Researcher: How does a binder grip a surface crowded with arginines, charged at the tip but greasy along the stem, with a tryptophan among them? That is the problem this bacterial DUF2493 domain-containing protein sets for a 76-residue minibinder.

The target: MRTIVAGSRTINDPEIISEAIRQSGFQITELVSGGARGVDRLGEAWARRNGVPIRVFRADWKRYGRGAGVLRNTQMAEYADALVAVWDGESRGTLDMIQKARKLGLKVFVFRVEGEL

The starting binder: QKYSAATFARVEETLLRRAEESGDRHALREAREMYAALREYFTAREAAEMLEFAKKQGFTFEELFDMIFQMADERR

Modeller: The structures here are predicted, and every outcome comes from scoring their interfaces, with nothing measured. Each variant is made from, and compared with, the best binder so far, called the template.

Researcher: What do Arg29Lys, Glu30Met and Phe59Pro do together?

Modeller: They are predicted to be tolerated, and the template stays. In helix 2, Lys29 remains peripheral, while Met30 trades a salt bridge with target Arg9 for packing against Thr10. In the loop, Phe59 lies against target Trp61, Gly65 and Arg66, whereas proline only grazes Arg66. The contacts don't explain why these losses cost so little.

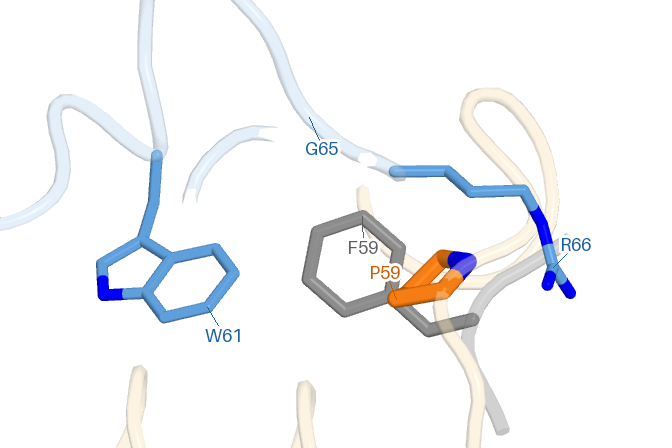
Phe59Pro, with the old side chain gray, the new one orange, and target Trp61, Gly65 and Arg66 blue. These views use one predicted model apiece and draw its polar contacts as dashes; only those that persist from model to model count as bonds in the text.

Researcher: And Asp24Glu with Asp73Tyr?

Modeller: This variant is superior by the score and becomes the template. Loop residue 24 keeps its salt bridge to target Arg9, while position 73 in helix 4 switches from pairing with target Arg41 to packing against it. A ring may suit that arginine's flat face, though either substitution could be responsible.

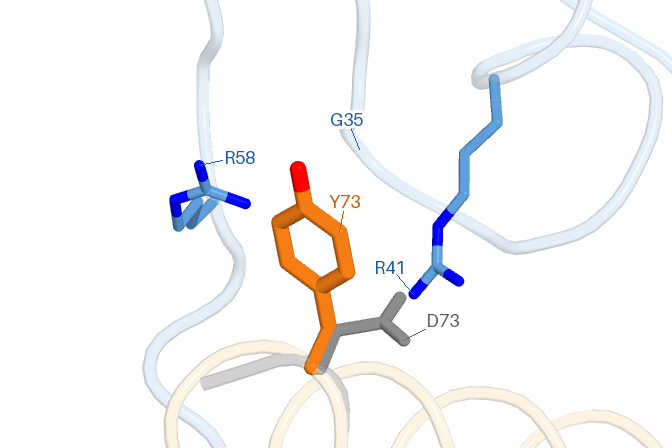
Asp73Tyr beside target Gly35, Arg41 and Arg58.

Researcher: What about Asp66Ile and Gln70Trp, in helix 4?

Modeller: A much weaker binder is expected. In the template, Asp66 rests against target Trp61, and Gln70 hydrogen-bonds to Trp61 and the Ala59 backbone. The variant cannot be placed reliably, so the loss of that polar fit is only an inference.

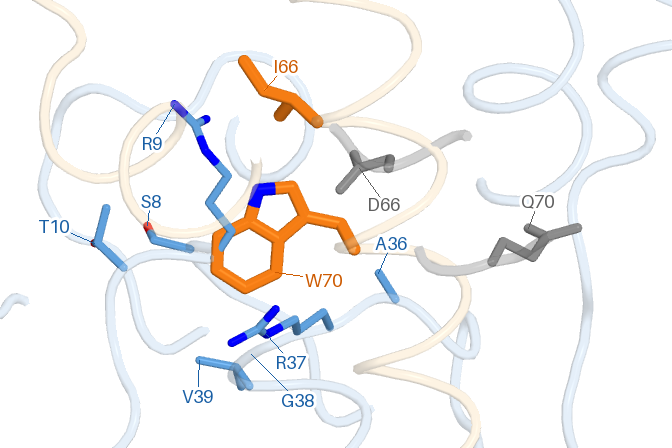
Gln70Trp and Asp66Ile laid onto the template's pose, with target Arg9, Ala36 and Arg37.

Researcher: Phe65Gln with Gln70Phe?

Modeller: The pair is predicted to be highly damaging, with no dependable binding arrangement. It removes the helix 4 ring lying against target Arg9 and Arg37, and a phenylalanine side chain cannot make Gln70's hydrogen bonds. Either loss may matter.

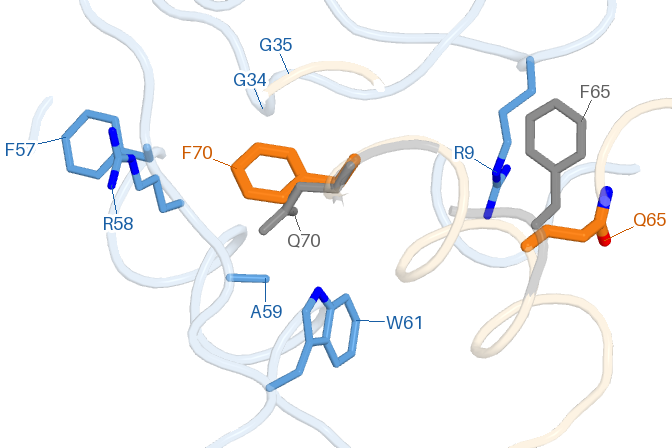
Gln70Phe and Phe65Gln with target Arg9, Ala59 and Trp61.

Researcher: How do Lys55Glu and Phe59Met fare?

Modeller: They are about level by the score, so the template stands. Position 55, in helix 3, has no lasting target contact either way. Met59 still covers target Trp61 and Arg66, suggesting that a flexible hydrophobic chain can stand in for the ring.

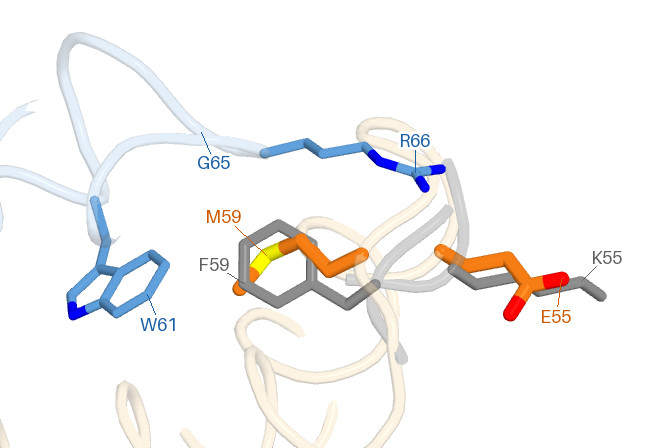
Phe59Met and Lys55Glu with target Trp61, Gly65 and Arg66.

Researcher: What follows from Arg25Tyr, Phe59Ser and Phe61Ile?

Modeller: The variant is far inferior by the score, and its placement is uncertain. The template's loop residue Arg25 hydrogen-bonds to the target's Gly115 backbone and leans on Glu116, while binder Phe61 just brushes target Arg9. Serine offers little packing at 59, but proline is tolerated there, so the cause is unresolved.

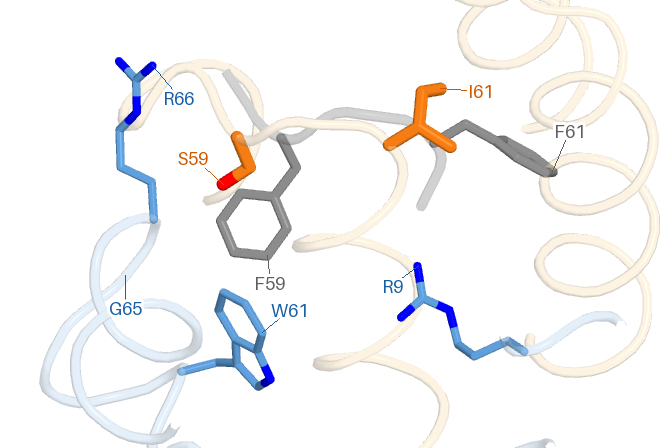
Phe59Ser and Phe61Ile with target Arg9, Trp61 and Arg66.

Researcher: And Phe59His with Gln70Trp?

Modeller: Expect a much weaker binder, with no trustworthy pose. Histidine puts a more polar ring by target Trp61, and tryptophan replaces Gln70's hydrogen-bonding amide. Every variant with an aromatic residue at 70 fares badly, which implicates that position without isolating it.

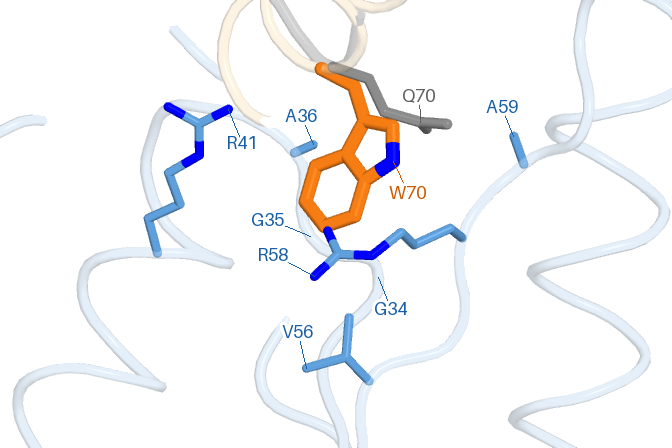
Gln70Trp laid onto the template's pose, with target Gly35, Arg58 and Ala59.

Researcher: What about Glu62Gly and Phe65Glu?

Modeller: They are predicted to be severely damaging, leaving the pose unsettled. The template's Glu62 lies along target Arg9 and hydrogen-bonds to Ser91 and the backbone of Arg92 and Gly93. Glycine has no side chain to do that and may loosen helix 4, while the Phe65 ring goes too.

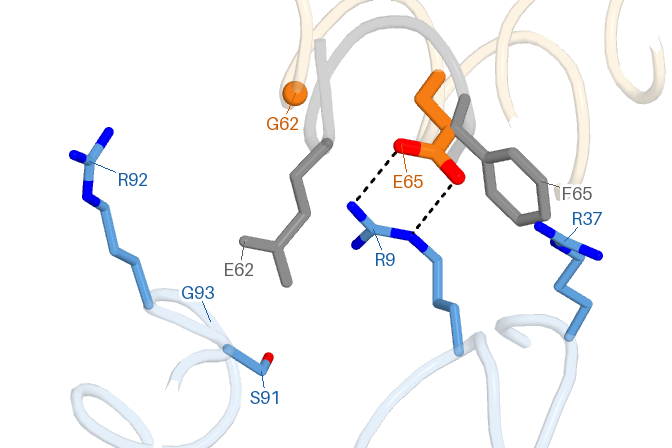
Glu62Gly and Phe65Glu with target Arg9, Arg37 and Ser91.

Researcher: Phe53His with Tyr73Asp?

Modeller: That is far inferior by the score. In helix 3, position 53 exchanges packing against target Trp61 for a hydrogen bond to its backbone. Asp73 regains the salt bridge to target Arg41, while binder Glu33 loses one to target Arg37. Packing seems worth more here than the polar contacts replacing it.

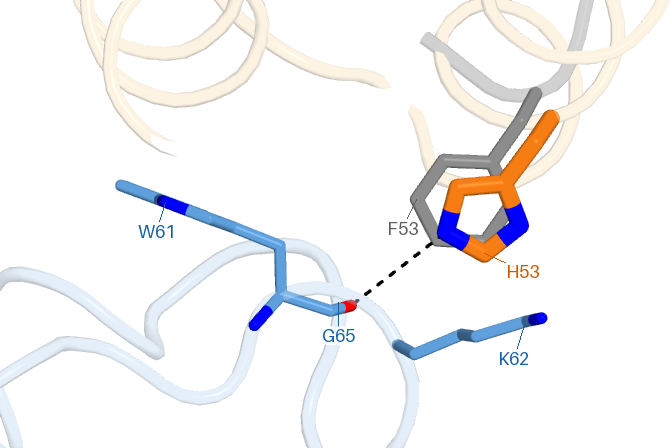
Phe53His beside target Trp61, Lys62 and Gly65.

Researcher: How about Arg25Gln and Phe53Tyr?

Modeller: This is expected to be a weaker binder. Gln25 lets go of target Gly115 and Glu116, and binder Arg76 comes near the like-charged target Arg41. Tyr53, like histidine, swaps packing for a hydrogen bond to the target's Trp61 backbone, hinting that a nonpolar ring fits better.

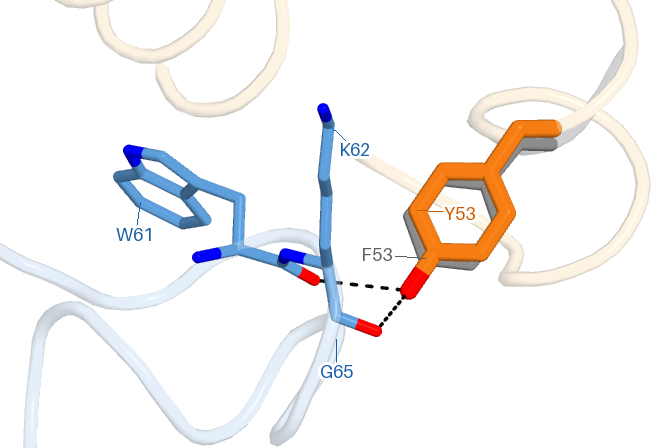
Phe53Tyr beside target Trp61, Lys62 and Gly65.

Researcher: What happens with Phe65Glu and Phe69His?

Modeller: The prediction is that they are very damaging. Glu65 forms salt bridges to target Arg9 and Arg37 but stops packing against Arg37, and binder Glu30 loses its hold on Arg9. His69 preserves the old contacts with target Arg37 and Arg41. Even with further salt bridges elsewhere, charge pairing apparently cannot replace the two phenyl rings.

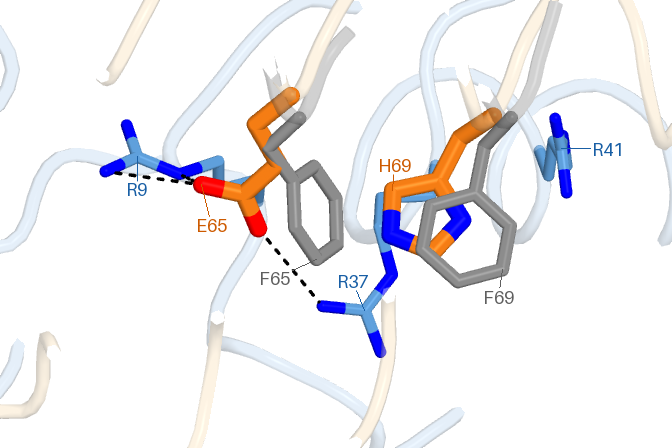
Phe65Glu and Phe69His with target Arg9, Arg37 and Arg41.

Researcher: And Phe61Tyr with Glu62Lys?

Modeller: A far weaker binder is expected, and no reliable pose emerges. Binder position 61 hardly meets the target, so lysine is the likelier cause: it brings positive charge beside target Arg9 and Arg92 and cannot accept glutamate's hydrogen bonds.

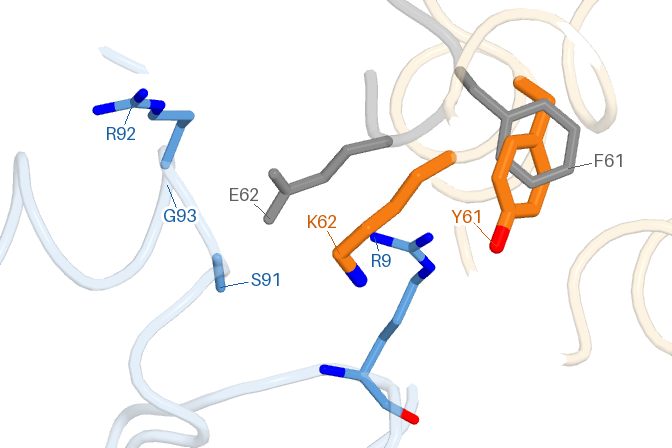
Glu62Lys and Phe61Tyr laid onto the template's pose, with target Arg9, Ser91 and Arg92.

Researcher: Glu62Asp with Phe69Trp?

Modeller: The pair is predicted to be tolerated, leaving the template unchanged. The shorter Asp62 loses the hydrogen bonds but forms salt bridges with target Arg9 and Arg92. Trp69 still lies against target Arg37, though its backbone bond to Arg41 goes. Keeping an acid and a ring seems sufficient.

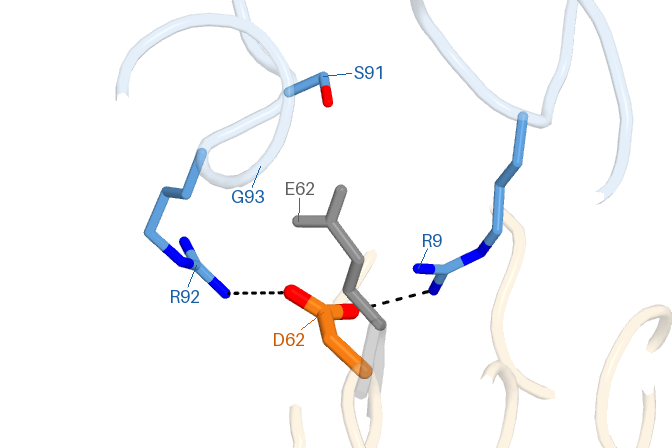
Glu62Asp with target Arg9, Ser91, Arg92 and Gly93.

Researcher: What do Glu63Met and Met71Tyr do?

Modeller: They are predicted to be strongly advantageous, and both enter the template. In helix 4, Met63 gives up a salt bridge with target Arg66 but stays against it. Met71 only skims target Lys62, whereas Tyr71 settles against Trp61. Fuller nonpolar cover of this patch probably helps, though the credit cannot be divided.

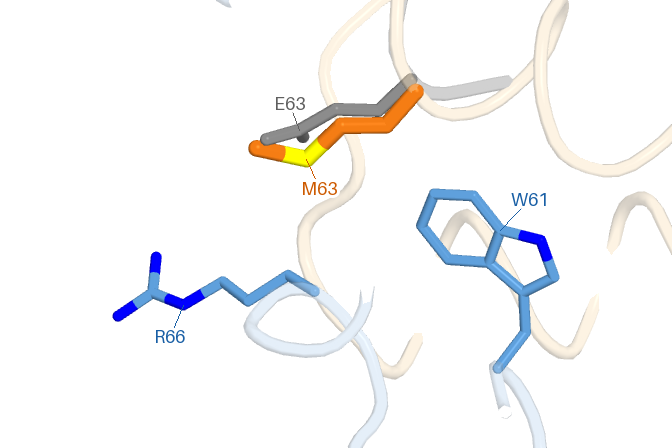
Glu63Met beside target Trp61 and Arg66.

Researcher: How about Tyr35Leu, Gln57Glu and Phe59Met?

Modeller: This is expected to be a stronger binder, and it becomes the template. Leu35, in helix 2, makes no persistent target contact. Glu57, in helix 3, sits more closely against target Gly65, Met59 retains Trp61 and Arg66, and binder Asp66 gains a salt bridge to target Arg72. Phe59Met also appears in a neutral variant, so its companions or the changed surroundings may explain the gain.

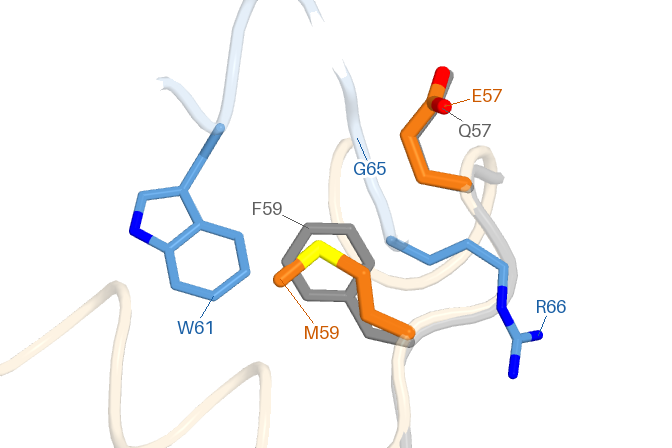
Phe59Met and Gln57Glu with target Trp61, Gly65 and Arg66.

Researcher: And Asp24's replacement changing as Glu24Arg, together with Glu62His and Glu74Phe?

Modeller: By the score, that is far inferior. Arg24 replaces a salt bridge with positive charge near target Arg9 and Arg92. His62 hydrogen-bonds to Arg9 but loses target Ser91, Arg92 and Gly93. In helix 4, Phe74 turns a glancing contact into packing against target Val56 and Arg58, apparently too little to compensate.

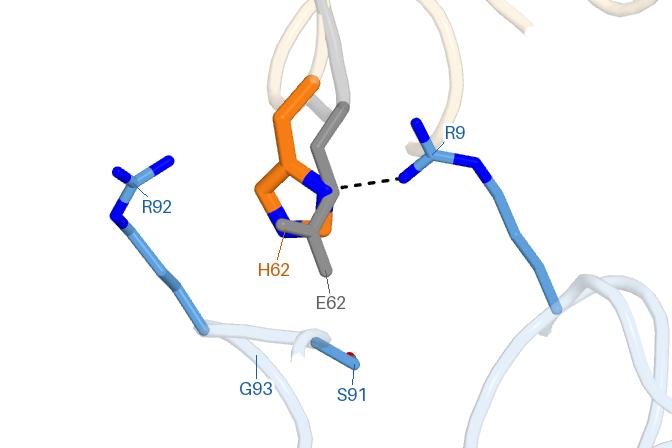
Glu62His with target Arg9, Ser91, Arg92 and Gly93.

Researcher: What about Asp66Thr and Phe69Arg?

Modeller: They are predicted to be heavily damaging, with no credible placement. Threonine cannot keep Asp66's salt bridge to target Arg72, and arginine replaces the ring against target Arg37 with a like charge. Both plausibly suit this positive surface poorly.

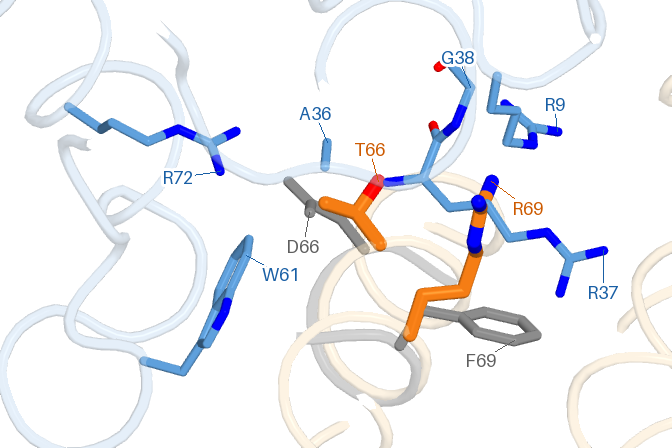
Asp66Thr and Phe69Arg laid onto the template's pose, with target Arg37, Trp61 and Arg72.

Researcher: Which design is best overall?

Modeller: The one carrying Asp24Glu, Tyr35Leu, Gln57Glu, Phe59Met, Glu63Met, Met71Tyr and Asp73Tyr. It is far superior to the start by the score, and its interface is confidently predicted.

Its sequence: QKYSAATFARVEETLLRRAEESGERHALREAREMLAALREYFTAREAAEMLEFAKKEGMTFEMLFDMIFQYAYERR

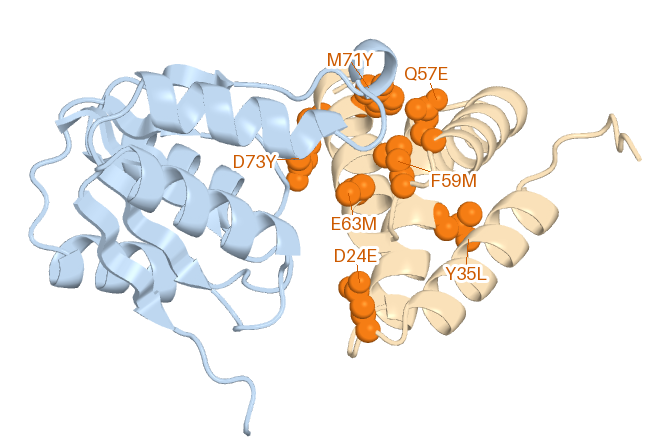
The whole final complex, with the target pale blue, the binder pale orange and side chains that differ from the start as orange spheres.

Researcher: So what does this target want from a binder?

Modeller: The predictions favor acids at particular spots: binder positions 24 and 62 by target Arg9, and 66 by target Arg72. They favor glutamine at 70, hydrogen-bonding to target Ala59 and Trp61. Elsewhere they prefer packing, with binder Phe53, Met59, Met63, Met67 and Tyr71 around target Trp61, and rings at binder positions 65, 69 and 73 across target Arg9, Arg37 and Arg41.

They disfavor positive charge facing those arginines, losing the acid at 62, bulky rings at 70, polar rings at 53, and trading aromatic packing for salt bridges. Because the substitutions come in groups, each preference for a single position remains an inference.